Q: What surface of the target does this antibody Fv cover? The target is 8-oxo-dGTP diphosphatase from Alphaproteobacteria.

Target sequence: MTDRRIVYVSAGVLMQPDRTLLVARRPAGKAMAGLWELPGGKIEVGETPEEALVRELREEIAVTVHPAKASPLTFASHAYDNFHLVMPVFLVRDWDGEPTPREGQELKFVAPGDLHDLDAPEADLPLFDFIRDFDKAGGFA

Starting Fv: VH: EVKLVESGGGLVQPGGSLSLSCAASGFIFDDYAMTWVRQPPGKALEWLALINDILYQFTTEYSASVKGRFTISRDNSQSILYLQMNALRAEDSATYYCTRPKGSSDAPEYWGQGTTLTVSS VL: DIQMTQSPASLSVSVGETVTITCRATKNVKYAVAWYQQKQGRSPQLLVYAADRLADGVPSRFSGSGSGTQFSLRINSLQSEDFGNYYCQHIVEAPFTFGGGTKLEIK

A model of the two together, with the target as the first chain:
Amino acid sequence: MTDRRIVYVSAGVLMQPDRTLLVARRPAGKAMAGLWELPGGKIEVGETPEEALVRELREEIAVTVHPAKASPLTFASHAYDNFHLVMPVFLVRDWDGEPTPREGQELKFVAPGDLHDLDAPEADLPLFDFIRDFDKAGGFA
Amino acid sequence: EVKLVESGGGLVQPGGSLSLSCAASGFIFDDYAMTWVRQPPGKALEWLALINDILYQFTTEYSASVKGRFTISRDNSQSILYLQMNALRAEDSATYYCTRPKGSSDAPEYWGQGTTLTVSS
Amino acid sequence: DIQMTQSPASLSVSVGETVTITCRATKNVKYAVAWYQQKQGRSPQLLVYAADRLADGVPSRFSGSGSGTQFSLRINSLQSEDFGNYYCQHIVEAPFTFGGGTKLEIK
Repeated sequence: MTDRRIVYVSAGVLMQPDRTLLVARRPAGKAMAGLWELPGGKIEVGETPEEALVRELREEIAVTVHPAKASPLTFASHAYDNFHLVMPVFLVRDWDGEPTPREGQELKFVAPGDLHDLDAPEADLPLFDFIRDFDKAGGFA
Repeated sequence: EVKLVESGGGLVQPGGSLSLSCAASGFIFDDYAMTWVRQPPGKALEWLALINDILYQFTTEYSASVKGRFTISRDNSQSILYLQMNALRAEDSATYYCTRPKGSSDAPEYWGQGTTLTVSS
Repeated sequence: DIQMTQSPASLSVSVGETVTITCRATKNVKYAVAWYQQKQGRSPQLLVYAADRLADGVPSRFSGSGSGTQFSLRINSLQSEDFGNYYCQHIVEAPFTFGGGTKLEIK
């Protein structure tokens, strides 16, 4: 068997007015433990990417976002041994609730210029470079 | 409907080996982490092992009590979870449960009916 | 490893009473605590996850609360079907340990 399943994940850049964005670090005992990533999760059958993001944000960090407030920003594409990841990424500037680590994760807001200081999954490295460069070019103003 | 059915329990001598299996249905198996939890007769629940979903490349974690003796694995094409148990001891006697955690919270949401292992001479 | 200390170990109460079962973690587990009910001879069933979220189909007389290291399961107006064993569990990092359990009996 040589077919590779494509796995779709929605992720969000939850950005504050000071242009810091939310990152989450997975606890020990899970794959990629200690690595920082954008909040989000797998797109389920019948969901749009925006609906999946909204659902995951509510479940993972207790944040409520209207789907229309999730603006397409970029996507990540990465090959793993068993699957290919395709990750649409949305910019979110408006949400209700205080980000709360409902799954035991660590949460913090970081500046785009500080993303490269984080230990992150290989798939996220080009995404972090994009966000940093987009901010330097005035893309989030 | 999510359904988990364990099998393979029985009577084994100390030092022996046994493989448990759990047939899963009603969901896309690869999308979920799976765990084994055991309960000795009249005692508390004990978490044993976890195998992650496809996004996390099916990596595994073990409790110290079974690490090196037990191996969790999955056959994703048949939707079967396994627990290979070697070097069995009397304290491994328990009912063994297959569980599927919730995706968002990782708490075991679905539990099988359990299969019972007795280790005695 | 994070340990979960559950109390009381047993509780004898009458139908209609309100009970609280507590669980203390040895480290900050934030909100990552689940509660389970196990009736005699049956598999455990999830009641509460993420400290205070009720699992599907669980009656509203059950509620969870707490964060950090102190957690509670509250059962208002006990019903005859609520007697059995209750367990807490943390879901922060492996090993995902359970509490020692609480046996809830009819007085």

A: The heavy chain covers a hydrophobic strand patch of V7, V9, Y80 and F83, plus the basic R5 and K42. The light chain lies over the loop around R102, and both chains meet the loop from A28 to M32. Numbering is sequential along each chain, and residues without a chain label are the target's. The structures and binding effects described here may be plausible, but all are computed, not measured.

Q: The first trial is light-chain K to S at position 30, in CDR-L1. The lysine touches P101 and G104 and hydrogen-bonds to the Q105 backbone. What happens?

A: The change is predicted to improve binding and becomes the baseline. Serine hydrogen-bonds to the P101 backbone and rests against R102. Removing a positive charge near that arginine may be what helps.

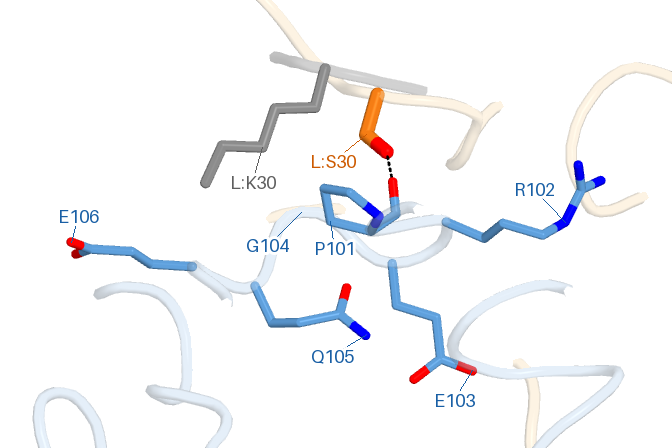
Light-chain K to S at position 30 is shown near P101, R102 and Q105, with the old side chain gray, the new one orange and target residues blue. Each close-up shows one of several predicted models, with close polar atoms joined by dashes; the text goes by what most predictions agree on, which may be fewer bonds.

Q: Next come heavy-chain D to E at position 31, in CDR-H1, and light-chain S to G at position 30. The aspartate salt-bridges R5 and bonds to K42 through its own backbone; the serine contacts P101 and R102.

A: The pair underperforms in silico and is dropped. Glutamate keeps both interactions, but glycine has no stable contact, and light-chain backbone bonds to G29 and K30 disappear. Losing the serine may be the cost, though neither change is isolated.

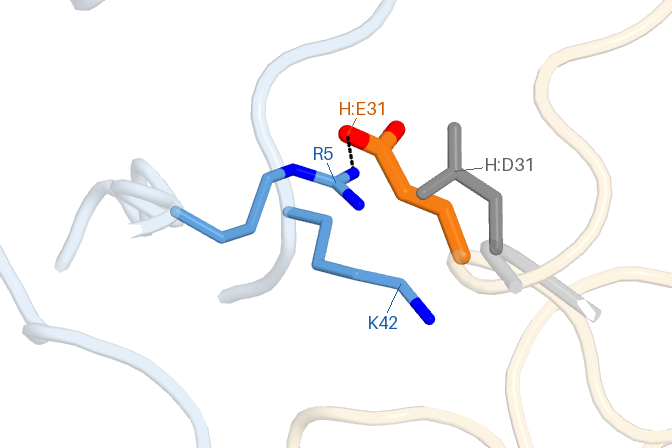
Heavy-chain D to E at position 31 is shown with R5 and K42.

Q: What about light-chain S to Y at position 30, replacing the same serine beside P101 and R102?

A: Predicted binding is about the same, so serine stays. Tyrosine lacks the hydrogen bond but lies against P101, R102 and G104, suggesting room for a large neutral side chain.

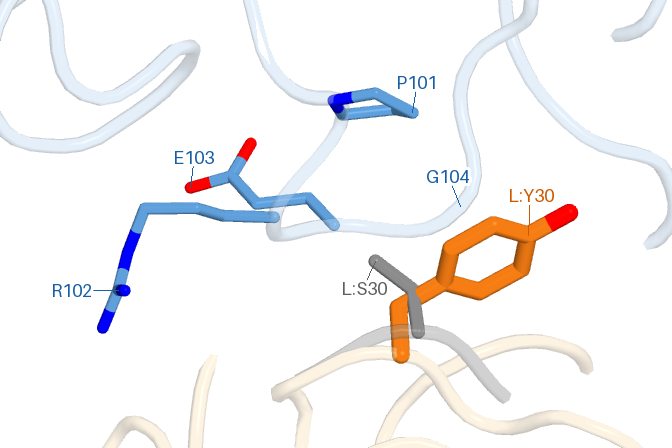
Light-chain S to Y at position 30 is shown with P101 through G104.

Q: And light-chain E to Y at position 93, in CDR-L3, where glutamate only grazes A28, G29 and K30?

A: The design performs comparably in silico, and the baseline stands. Tyrosine leans on A28, but neighbouring light-chain contacts with G29 and K30 vanish, perhaps cancelling any gain.

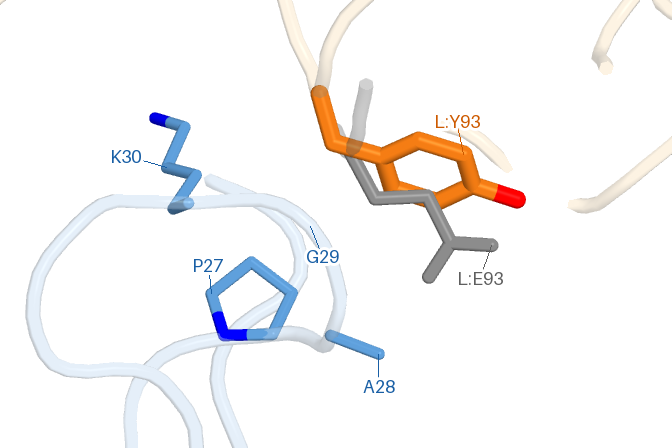
Light-chain E to Y at position 93 is shown with P27 through K30.

Q: Next door is light-chain V to E at position 92. The valine lightly brushes P27, A28, K30, E103 and G104.

A: This is predicted to impair binding, so valine remains. Glutamate makes the same faint contacts, which leaves the result unexplained, although repulsion from E103 is possible.

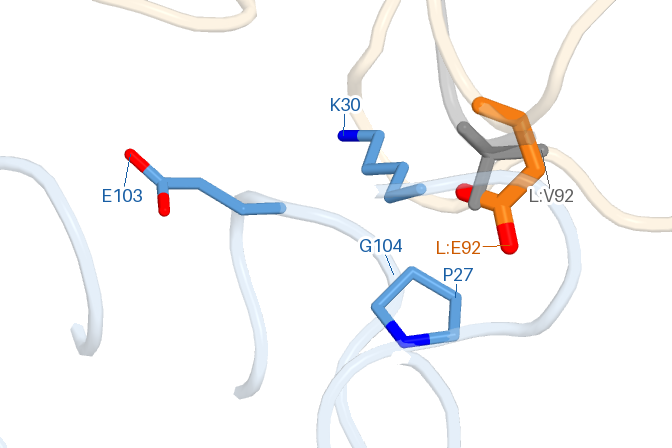
Light-chain V to E at position 92 is shown with P27, K30, E103 and G104.

Q: How do heavy-chain D to H at position 31 and L to I at position 55 fare? The aspartate engages R5 and K42, while the CDR-H2 leucine sits against V9, K42 and F83.

A: The modelled interface deteriorates sharply, and neither is kept. Histidine holds K42 but loses the R5 salt bridge, which passes to heavy-chain D30. Isoleucine trades V9 for V7. The lost charge, the different branching or both could be responsible.

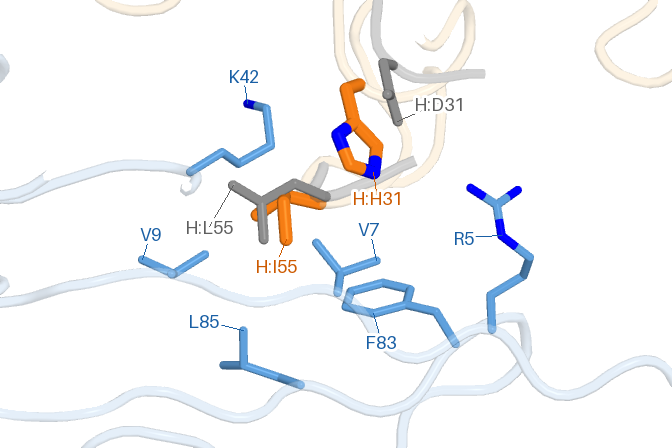
Heavy-chain D to H at position 31 and L to I at position 55 are shown with R5, V7, V9, K42 and F83.

Q: Another trial pairs heavy-chain D to G at position 31 with light-chain V to A at position 92, replacing R5's acidic partner and the valine that skims both loops.

A: It underperforms the baseline in silico and is set aside. Glycine keeps the backbone bond to K42, R5 again pairs with heavy-chain D30, and alanine no longer reaches E103 or G104. Either truncation could account for the decline.

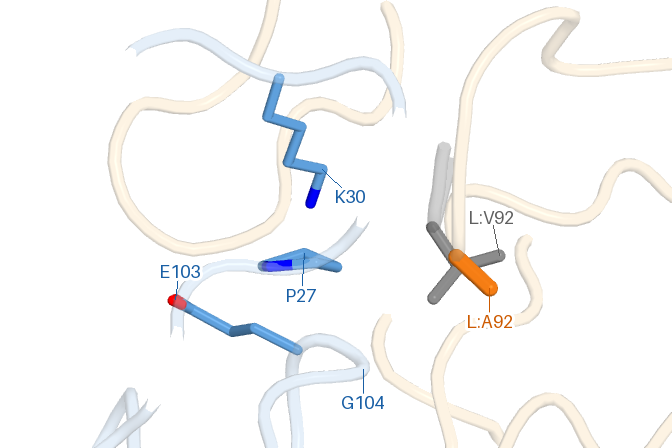
Light-chain V to A at position 92 is shown with P27, K30, E103 and G104.

Q: What of heavy-chain L to Y at position 55 with S to D at position 104, in CDR-H3? The leucine touches V9, K42 and F83, and the serine hydrogen-bonds to E59.

A: Predicted binding holds level, and the baseline is retained. Tyrosine covers V9, F83 and L85, while aspartate loses the hydrogen bond and sits near the like-charged E56. Better packing might offset poorer electrostatics, or both changes may matter little.

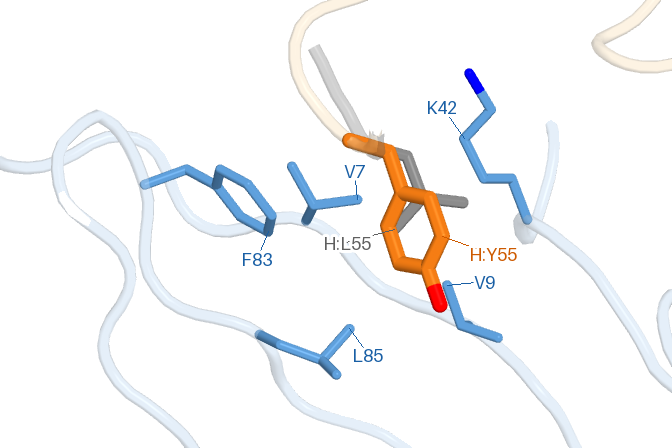
Heavy-chain L to Y at position 55 is shown with V9, K42, F83 and L85.

Q: Then there is light-chain A to N at position 94, where alanine shares a backbone-to-backbone hydrogen bond with G29.

A: The modelled interface is about as good, so alanine stays. Asparagine touches G29 without that bond, apparently an even trade.

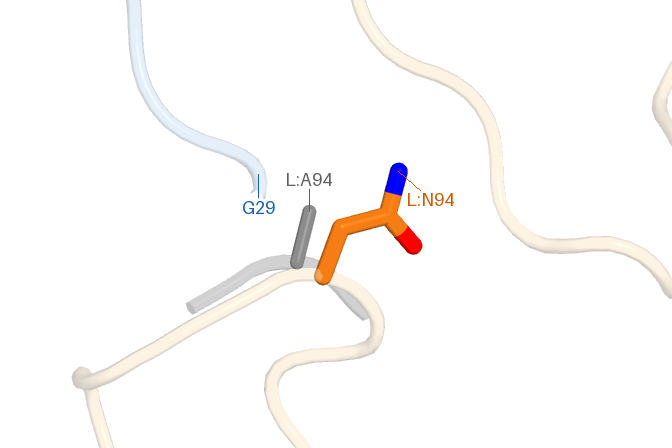
Light-chain A to N at position 94 is shown with G29.

Q: What follows from heavy-chain D to S at position 53 with light-chain A to L at position 32? The aspartate salt-bridges K42; the alanine just reaches R102 and E103.

A: There is little difference in silico, and neither carries forward. Serine makes no lasting contact, and leucine meets E103. Heavy-chain D31 takes over the K42 salt bridge, which may cushion the loss.

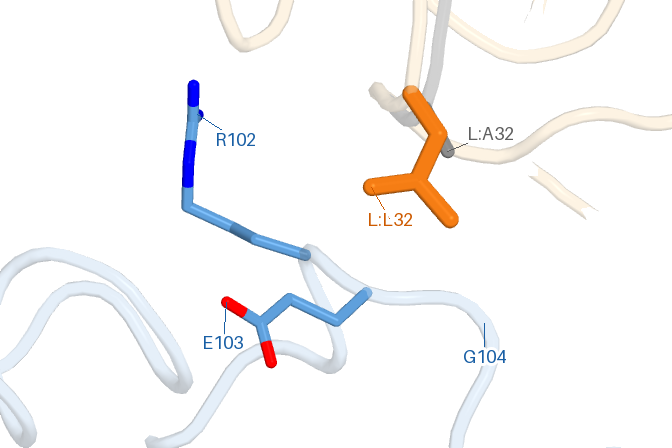
Light-chain A to L at position 32 is shown with R102, E103 and G104.

Q: Now take heavy-chain A to G at position 33 with light-chain S to K at position 30. The alanine has no consistent target contact, and the serine engages P101 and R102.

A: The combination is predicted to impair binding and is discarded. Lysine regains its bond to Q105, but light-chain backbone bonds to R102, K30 and G29 are lost. That fits lysine being unfavorable near R102, though the glycine may contribute.

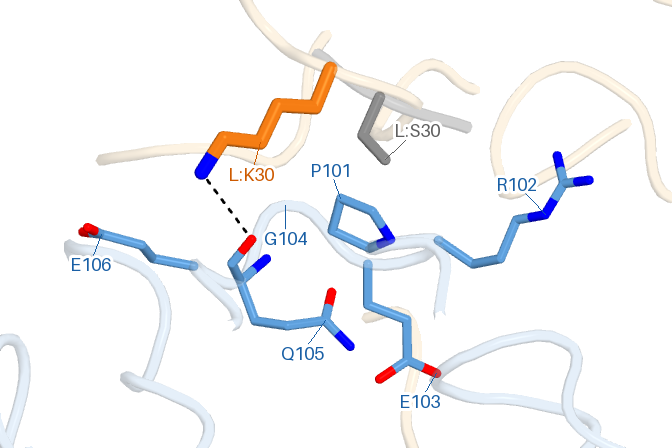
Light-chain S to K at position 30 is shown with P101, R102 and Q105.

Q: How about heavy-chain I to V at position 28, where isoleucine has only glancing contact with R5?

A: Predicted binding hardly moves, leaving the baseline in place. Valine is similarly peripheral, which probably explains it, although heavy-chain S104 loses its bond to E59.

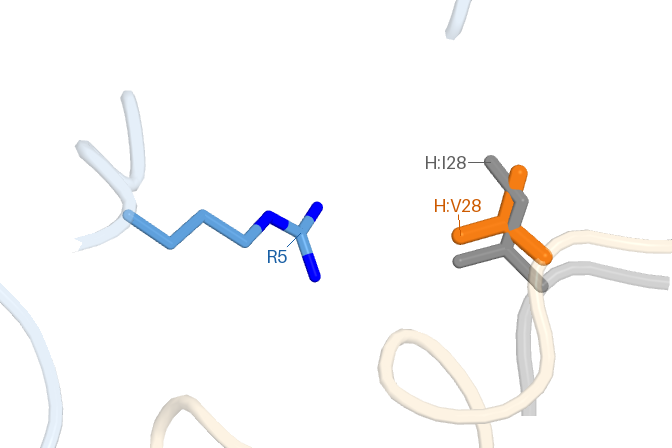
Heavy-chain I to V at position 28 is shown with R5.

Q: Consider heavy-chain I to L at position 54 with light-chain Y to A at position 31. The isoleucine rests on F83, the tyrosine on R102.

A: The modelled interface improves, and both enter the baseline. Leucine reaches R5, V7 and N82 as well as F83, and heavy-chain L55 gains V7. Alanine still touches R102 and adds a backbone-to-backbone bond with it. Leucine's shape may fit the patch better, and the smaller alanine may let the backbones approach, but the credit cannot be divided.

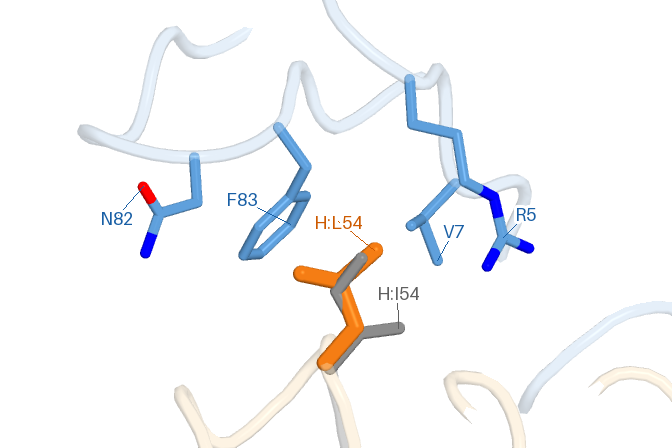
Heavy-chain I to L at position 54 is shown with R5, V7, N82 and F83.

Q: And heavy-chain N to D at position 52 with D to E at position 53? The asparagine grazes A31, and the aspartate pairs with K42.

A: This design outperforms the baseline in silico and replaces it. Both positions keep those contacts, while K30 loses its salt bridge to heavy-chain D106 and meets heavy-chain S105. The contacts offer no clear explanation; extra negative charge or a longer reach toward K42 might help.

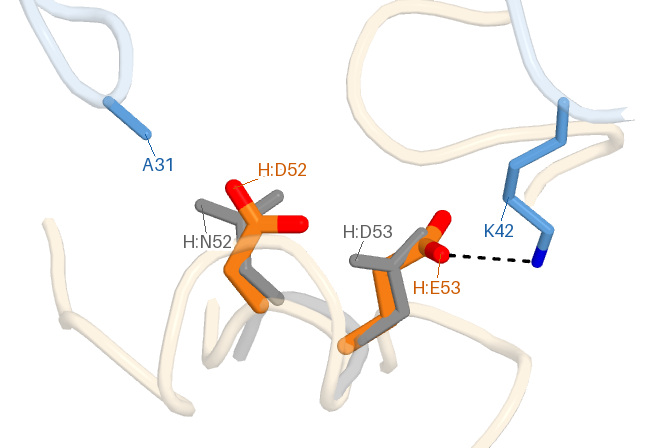
Heavy-chain N to D at position 52 and D to E at position 53 are shown with A31 and K42.

Q: What about heavy-chain T to L at position 59 with light-chain V to Y at position 92? The threonine brushes A31; the valine now touches G104 and bonds to K30 through its own backbone.

A: The pair is predicted to impair binding severely and is rejected. Leucine settles against A31, and tyrosine keeps G104 but loses the K30 bond. Contacts with M32 and E103 and a backbone bond to G29 also go. Added bulk at either position may displace the surrounding loops.

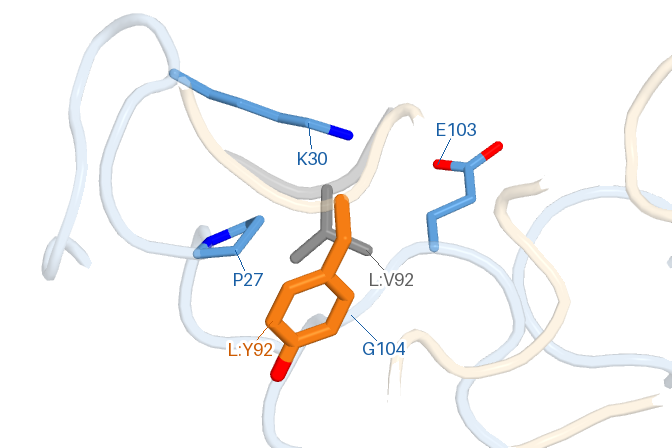
Light-chain V to Y at position 92 is shown with P27, K30, E103 and G104.

Q: Which design comes out best overall?

A: The one with light-chain S30 and A31 and heavy-chain D52, E53 and L54. It far outperforms the start in silico, and its interface is confidently predicted.

Its sequence: VH: EVKLVESGGGLVQPGGSLSLSCAASGFIFDDYAMTWVRQPPGKALEWLALIDELLYQFTTEYSASVKGRFTISRDNSQSILYLQMNALRAEDSATYYCTRPKGSSDAPEYWGQGTTLTVSS VL: DIQMTQSPASLSVSVGETVTITCRATKNVSAAVAWYQQKQGRSPQLLVYAADRLADGVPSRFSGSGSGTQFSLRINSLQSEDFGNYYCQHIVEAPFTFGGGTKLEIK

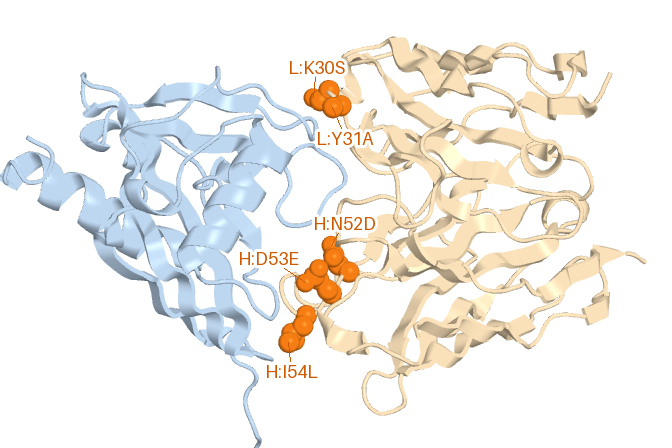
The final complex is shown with the target pale blue, the binder pale orange and side chains that differ from the start as orange spheres.

Q: So what does this target want from a binder?

A: The predictions favor hydrophobic side chains over V7, V9 and F83, here heavy-chain L54 and L55, with aromatic heavy-chain Y56 against R26, A31 and M32. They favor acids facing R5 and K42, here heavy-chain D31 and E53. Along the R102 loop they favor a neutral side chain at light-chain position 30 and perhaps a small one at 31, with backbone hydrogen bonds holding both that loop and the target's G29 and K30.

They disfavor lysine at light-chain position 30 and glutamate at 92. Every design replacing light-chain V92 or heavy-chain D31 underperforms in silico, so both look worth keeping, although most of that evidence comes from paired changes.